Designing a minibinder against a phage protein

This site on a phage protein poses a problem of mixed chemistry. Aromatic rings lie among charged side chains and exposed backbone, so a binder has to cover greasy patches while satisfying the polar groups beside them. The structures and effects described here come from computational prediction, and real binding may differ.

The target sequence: MRVGRPVKPLPHPNCDYCGAPATLARAGDEAYPYRDDHGPLWVCAPCQAWIGTFARSTRNVPLGRLADSSLRDLKAKLHAALEPLVQAKVRRDGCNVFEARSKGMKWLAQAIGVDPEKCSIHTLDASACERAIAVLEEFAQTRENHPSDSATDAR

The starting binder, with 64 residues and three helices: QAHGEEAGAPSDVDLIYKREYELMFRFIRRRVPHLRISARELREIIAEHFGNYSKIMKELARLQ

The predicted pose of the binder on its target:
Amino acid sequence: MRVGRPVKPLPHPNCDYCGAPATLARAGDEAYPYRDDHGPLWVCAPCQAWIGTFARSTRNVPLGRLADSSLRDLKAKLHAALEPLVQAKVRRDGCNVFEARSKGMKWLAQAIGVDPEKCSIHTLDASACERAIAVLEEFAQTRENHPSDSATDAR
Amino acid sequence: QAHGEEAGAPSDVDLIYKREYELMFRFIRRRVPHLRISARELREIIAEHFGNYSKIMKELARLQ
């Protein structure tokens, strides 16, 4: 006889800016920030912060923390900085992209002092995003300036 | 006039990650075709640990 998975609590995120519970908004709602339907969003209207949900999620699981426009810009910058390293790792190691992205994110989490087992771009606050971007820029500059300096650092 | 503008559409890490979630779901279904859990249960595991590929695969191994 097979035992089913335990039932998880229904997610309901709070806004990290004001502490209030977020409100679920759908396309056409007054609080919905987009003209087109991008699926349900968890919104904090006073803070102008929101986050999307996983596709086909019946539980409306948020992708991460609610983000205002400034944090959304930082996340886009961070993604753009990280993705070339992920793709380079796929090419070098021949691993699948999901494994490569996970390993890249864990490395970055350790470098900026956040929990590598729960880190994704969507879970970072603005300070963590800024630290992550700085790490990636420093990494790129070091390799550009003098590749031979890193001859014995990592394999 | 011109309608090339998207009204604040994310550029958009949200959309990228939603697509990545669906791609990962299909990848795992293909890689582990005899998994004894439902599609809904698999989606929940992926969402719960999204971004942590090794943890997802470890959890799936436990459920076999």

Mutations are always in the binder, and residues with three-letter names belong to the target unless assigned to the binder. Each variant is compared with the reference, the best design up to that point.

The first variant changes aspartate 14 to asparagine and glycine 51 to aspartate. The aspartate, in helix 1, touches Leu63 and hydrogen-bonds to the Gly52 backbone, while the glycine, in a loop, bonds through its backbone to Ser102. The pair is predicted to benefit binding and becomes the reference. Both bonds persist, and the binder's Ala7 and Asp12 settle against Tyr34. That extra coverage may help, though neither mutation can be credited alone.

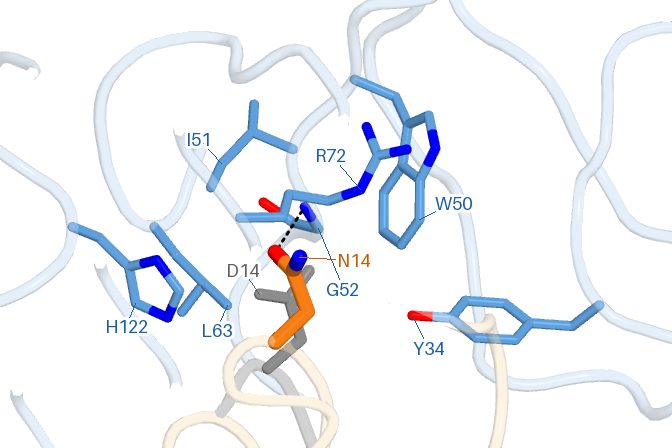
Aspartate 14 to asparagine near Tyr34, Trp50 and Gly52, with the old side chain gray, the new one orange and target residues blue. The close-ups each come from a single predicted structure, whose polar contacts are dashed; the text goes by what most predictions agree on, which may be fewer bonds.

Next, asparagine 14 to aspartate is combined with leucine 23 to methionine. The asparagine bonds to the Gly52 backbone, and the leucine rests on Phe98. So edited, the binder is expected to bind less strongly. Methionine still reaches Phe98 and aspartate gains a salt bridge to Lys75, but the new Tyr34 contacts disappear. They seem to follow the neutral amide at 14, although methionine could share the blame.

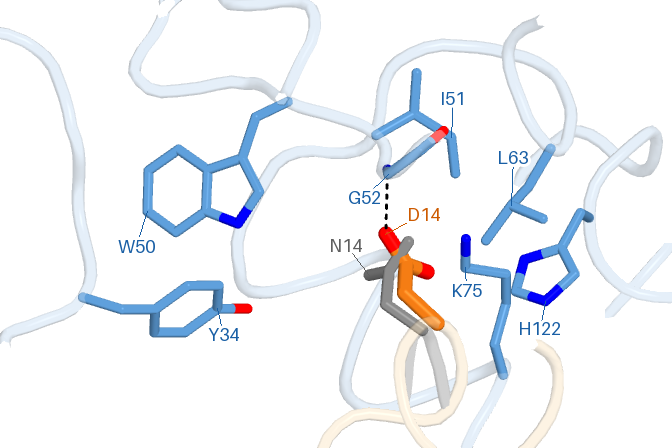
Asparagine 14 to aspartate, with Tyr34, Gly52, Leu63 and Lys75.

Lysine 18 to arginine alters a helix 1 residue that touches Ala55 and bonds to the backbone of His38 and Thr53. Against the reference, the computed outcome is flat. Arginine keeps these contacts and adds a bond to the Thr53 side chain. Either cation can apparently serve the backbone carbonyls here.

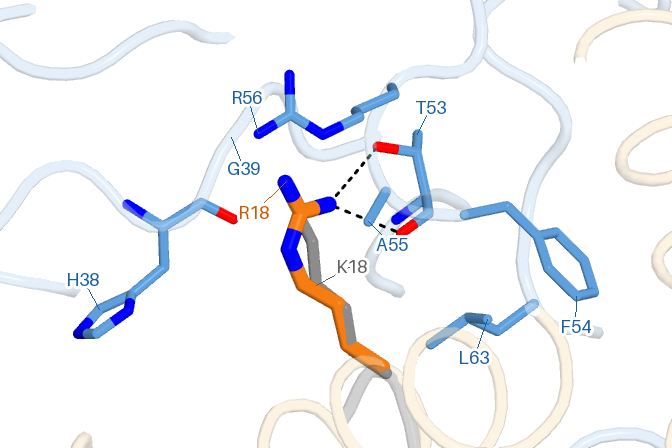
Lysine 18 to arginine, with His38, Thr53 and Ala55.

Glutamate 5 to glycine removes a side chain in the N-terminal loop that lies against Asp73 and forms a salt bridge with Arg72. The takeaway is that predicted binding holds steady. Glycine bonds to both residues through its backbone, and the exposed salt bridge was probably worth little.

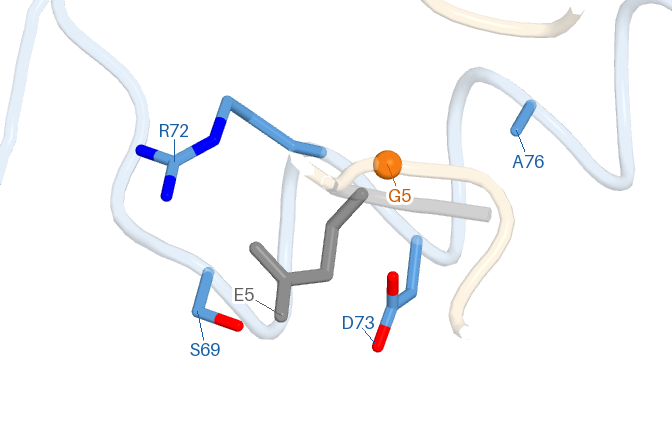
Glutamate 5 to glycine, with Arg72 and Asp73.

Glutamate 22 to isoleucine comes with glutamate 48 to aspartate. The former touches Ala55, and the latter, in helix 2, pairs with Arg5 and Lys8. For modelled binding, the combination is neutral. Isoleucine still meets Ala55 and the shorter acid keeps both salt bridges, so little changes chemically.

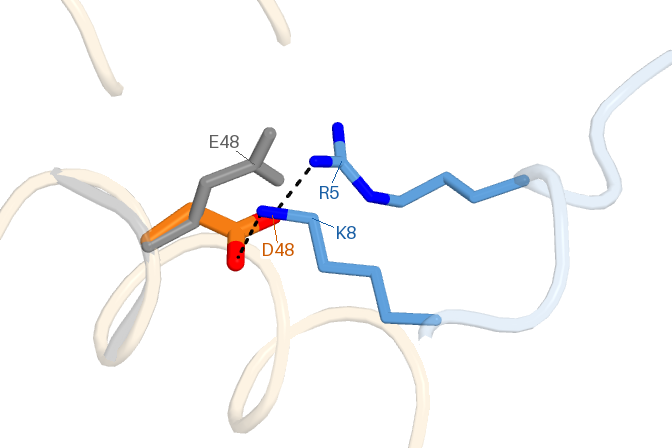
Glutamate 48 to aspartate, with Arg5 and Lys8.

Phenylalanine 27 to tyrosine adds a hydroxyl to a ring lying against Asn96 and Phe98. This variant should bind about as strongly, by prediction. The ring keeps both neighbors, and its hydroxyl finds no partner on the target.

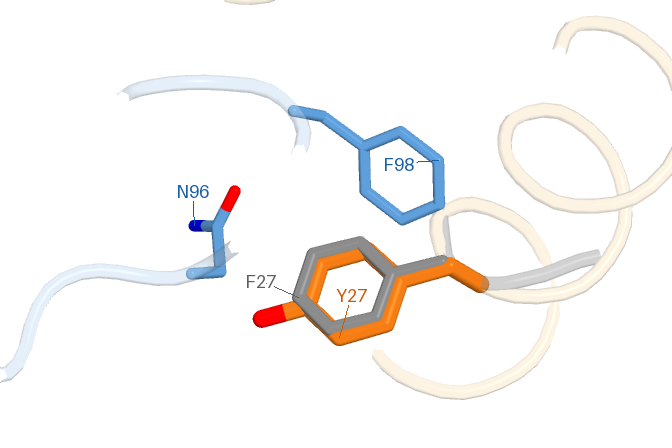
Phenylalanine 27 to tyrosine, with Asn96 and Phe98.

Tyrosine 21 to phenylalanine takes the hydroxyl off a helix 1 ring that contacts Phe54 and Leu63 and bonds to Ser120. The computed result is level with the reference. The ring now sits against Phe54 and Ala55, and the binder's Tyr17 picks up Leu63, perhaps offsetting the lost bond.

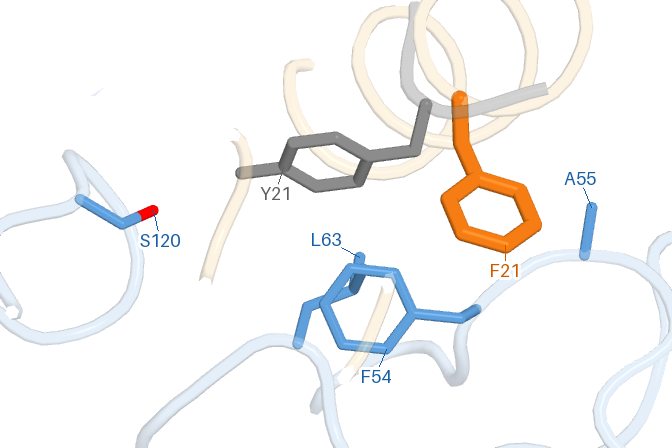
Tyrosine 21 to phenylalanine, with Phe54, Ala55, Leu63 and Ser120.

Glutamate 5 to glycine returns alongside glutamate 41 to arginine. The first acid pairs with Arg72, and the second, in helix 2, bonds to the Arg5 backbone. Predicted binding again stays where it was. The new arginine puts like charge beside Arg5, and the binder's Glu48 loses its bridge to that residue, suggesting that this edge contributes little.

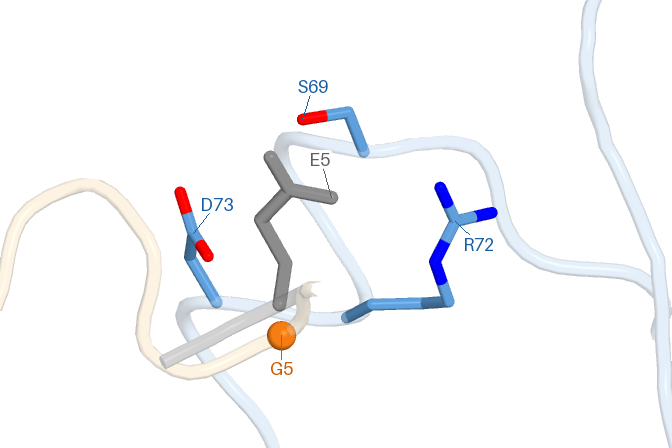
Glutamate 5 to glycine, with Ser69, Arg72 and Asp73.

Leucine 23 to isoleucine is paired with serine 54 to asparagine. The leucine lies on Phe98, while the serine, in helix 3, only grazes Ser102. Together they are predicted to be detrimental. Isoleucine retains Phe98, asparagine merely brushes Glu99, Ser102 and Lys103, and the binder's Ala7 and Leu15 leave Tyr34. Beta-branching may suit the helix poorly, but the two effects cannot be separated.

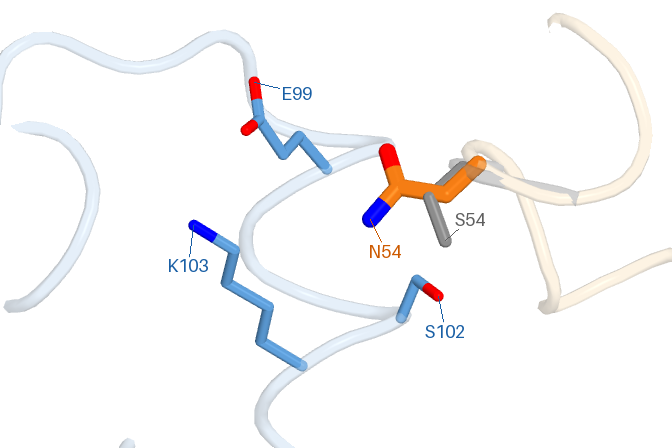
Serine 54 to asparagine, with Glu99, Ser102 and Lys103.

Phenylalanine 50 to methionine changes a residue in the loop before helix 3 that touches Phe54, Ser120 and Thr123. The edited binder is expected to bind more strongly, and it becomes the reference. Methionine keeps Phe54 and Ser120 but gives up Thr123, while the binder's Asn52 regains a bond to the Glu117 backbone. A flexible hydrophobic chain plausibly lets this loop seat better than a rigid ring does.

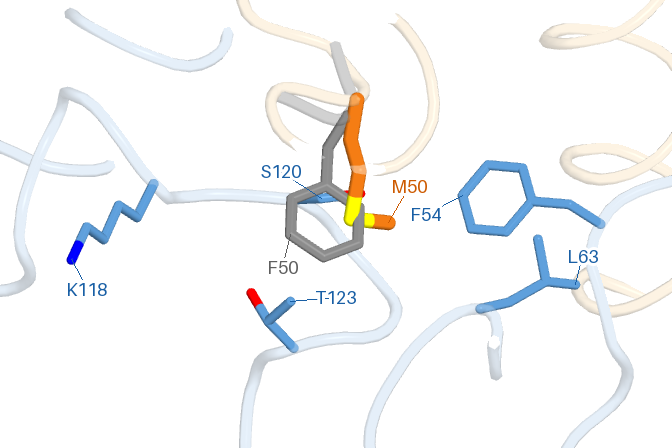
Phenylalanine 50 to methionine, with Phe54, Ser120 and Thr123.

Tyrosine 21 to phenylalanine is now tried in this background, where the tyrosine still touches Phe54 and Leu63 and bonds to Ser120. The computed outcome is negative for binding. The ring shifts toward Ala55 as before, but the binder's Met50 also leaves Ser120, and its Asn52 loses bonds to Lys106 and the Glu117 backbone. The hydroxyl, dispensable with phenylalanine at 50, may help to position the methionine-bearing loop.

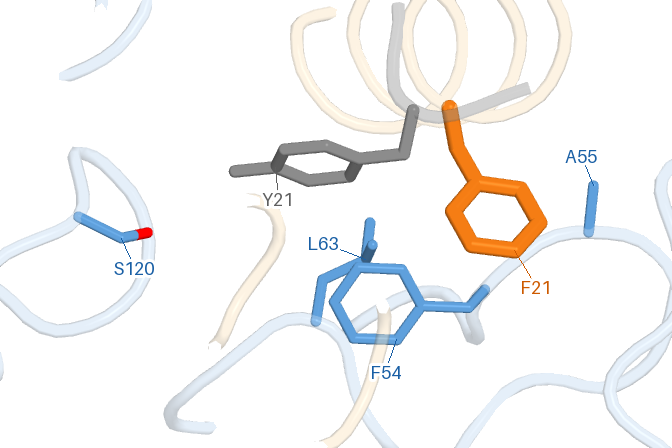
Tyrosine 21 to phenylalanine, with Phe54, Ala55, Leu63 and Ser120.

Another variant combines tyrosine 17 to glutamate with asparagine 52 to aspartate. The tyrosine, in helix 1, bonds to His79 and nestles against it, Ile121 and His122; the asparagine bonds to Lys106 and to both the side chain and backbone of Glu117. The upshot is that predicted binding deteriorates sharply. Glutamate retains only His122, and aspartate engages Lys106 and Ser102 but abandons Glu117. Lost aromatic packing and an acid placed near Glu117 could both contribute.

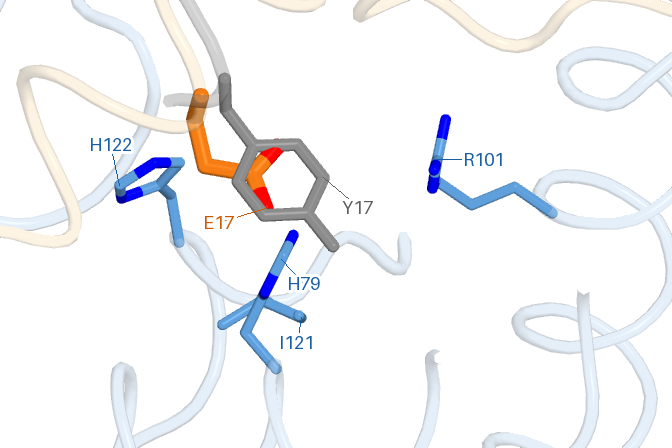
Tyrosine 17 to glutamate, with His79, Ile121 and His122.

Lysine 18 to arginine is retested, with the lysine still touching Ala55 and bonded to the His38 and Thr53 backbone. The mutation is neutral in the prediction. Arginine again preserves those contacts, and its extra bond to Thr53 brings no evident advantage.

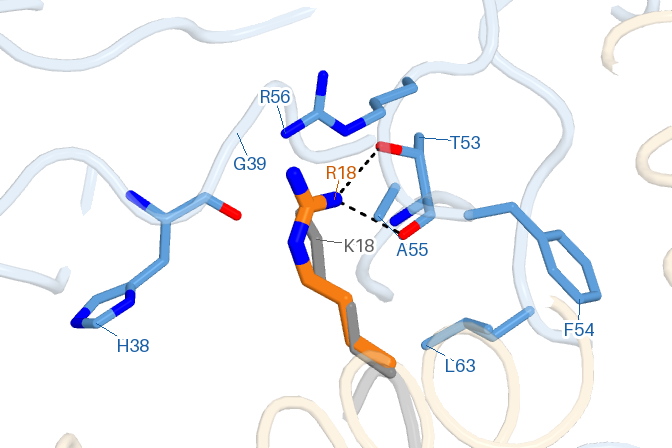
Lysine 18 to arginine, with His38, Thr53 and Ala55.

Tyrosine 17 to glutamate, on its own, replaces the ring held among His79, Ile121 and His122. This binder is predicted to bind less strongly. Only the His122 contact survives, and the binder's Val13 loses its backbone bond to that histidine. A smaller, charged chain presumably cannot fill the tyrosine's place. The drop is milder than with the double mutation, implying that aspartate 52 added a cost.

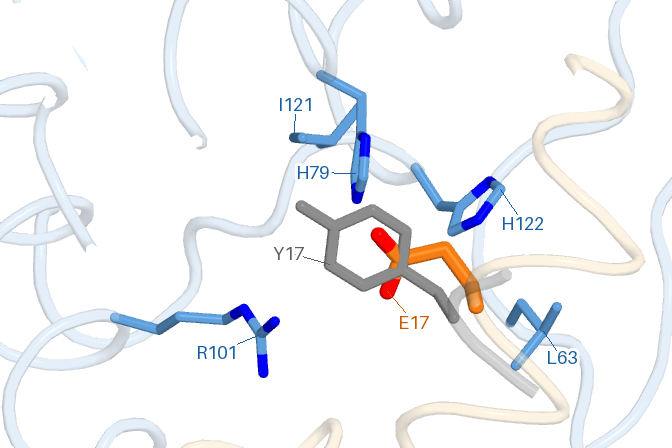
Tyrosine 17 to glutamate, with His79, Ile121 and His122.

Glycine 4 to isoleucine accompanies lysine 18 to arginine. The glycine has no lasting contact with the target, and the lysine bonds to the His38 and Thr53 backbone. Computed binding comes out unchanged. Isoleucine finds no stable partner either, and arginine takes over the lysine's bonds.

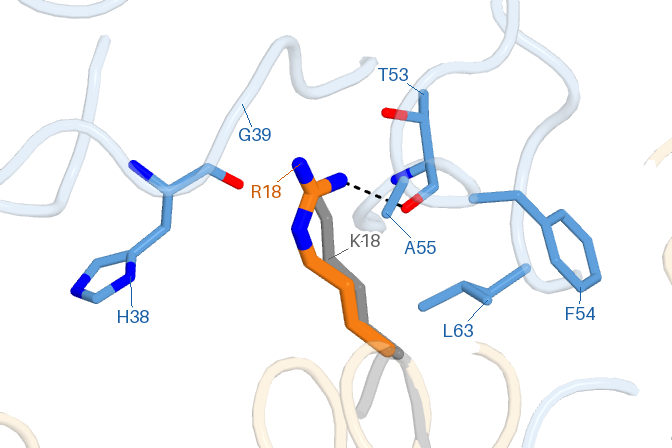
Lysine 18 to arginine, with His38, Thr53 and Ala55.

Asparagine 52 to isoleucine swaps the loop amide that links Lys106 and Glu117 for a hydrocarbon. Here predicted binding falls steeply. Isoleucine only skims Ser102, Glu117 and Cys119, and the binder's Met50 comes away from Phe54. With no side-chain donor or acceptor, the loop probably loses its anchor.

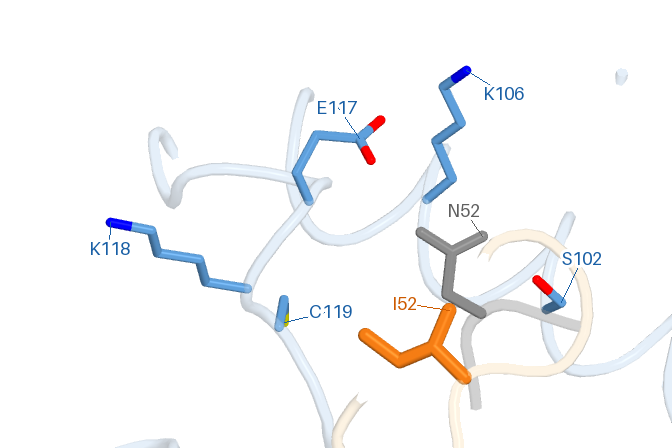
Asparagine 52 to isoleucine, with Ser102, Lys106, Glu117 and Cys119.

Leucine 15 to threonine is made together with asparagine 52 to glutamine. The leucine, in helix 1, covers Tyr34 and His38, and the asparagine bonds to Lys106 and Glu117. For modelled binding, the pair is detrimental. Threonine bonds to His38 but leaves Tyr34, while glutamine touches Glu117 without hydrogen bonding. The longer amide may overshoot its partners, though uncovering Tyr34 could matter as well.

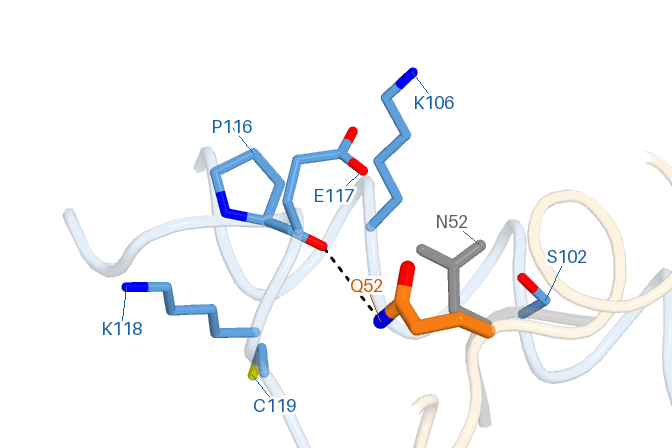
Asparagine 52 to glutamine, with Lys106 and Glu117.

Asparagine 14 to lysine replaces an amide that sits against Trp50 and bonds to the Gly52 backbone. The variant is expected to bind far less strongly. Lysine loses both contacts and turns to Tyr34, from which the binder's Ala7 and Asp12 withdraw. The spot seems to need a short side chain that fits against the target's strand.

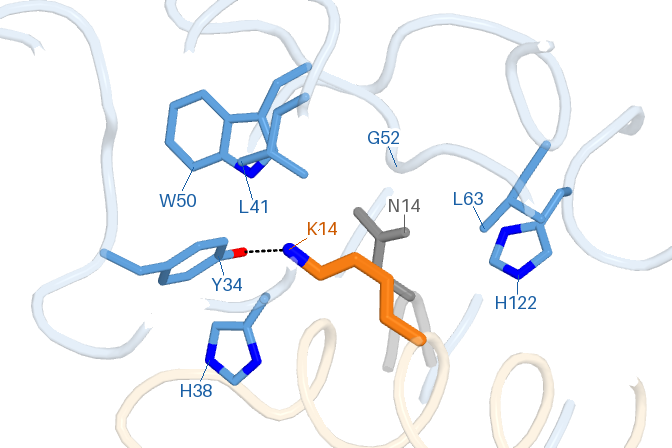
Asparagine 14 to lysine, with Tyr34, Trp50 and Gly52.

Methionine 24 to isoleucine changes a helix 1 residue resting on Phe98. The computed outcome is strongly negative. Isoleucine still touches Phe98, while the binder's Leu15 leaves Tyr34 and its Asp51 loses packing against Ser120. The local contacts do not explain so large a drop, though a branched side chain might disturb how the helix sits.

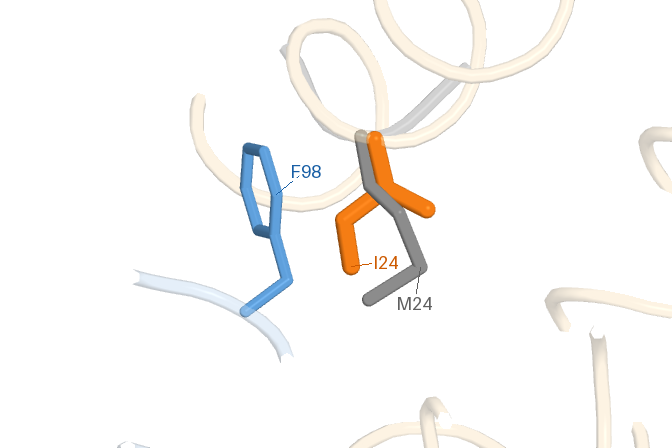
Methionine 24 to isoleucine, with Phe98.

The best design carries aspartate 14 to asparagine, glycine 51 to aspartate and phenylalanine 50 to methionine. It is predicted to bind better than the starting binder, with a confidently modelled interface.

Its sequence: QAHGEEAGAPSDVNLIYKREYELMFRFIRRRVPHLRISARELREIIAEHMDNYSKIMKELARLQ

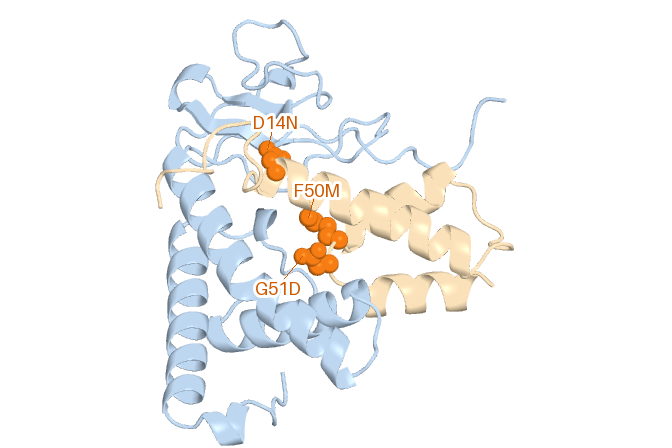
The whole final complex, with the target pale blue, the binder pale orange and side chains that differ from the start as orange spheres.

The predictions favor an interface carried by helix 1 and the loop before helix 3. On the binder's helix, they favor asparagine at 14 against Trp50 and Gly52, tyrosine at 17 among His79, Ile121 and His122, and unbranched methionine at 24 on Phe98, with leucines best retained at 15 and 23. In the loop, they favor flexible methionine at 50, supported by tyrosine at 21, and asparagine at 52 to bridge Lys106 and Glu117. Aspartate at 51 bonds to Ser120, though its own contribution is untested.

Position 18 accepts either lysine or arginine, 27 accepts either phenylalanine or tyrosine, and the mutations tried at 4, 5, 22, 41 and 48 make little predicted difference. The predictions argue against lysine at 14, glutamate at 17, isoleucine at 24, removing the hydroxyl at 21 once methionine occupies 50, and giving up the short, neutral amide at 52.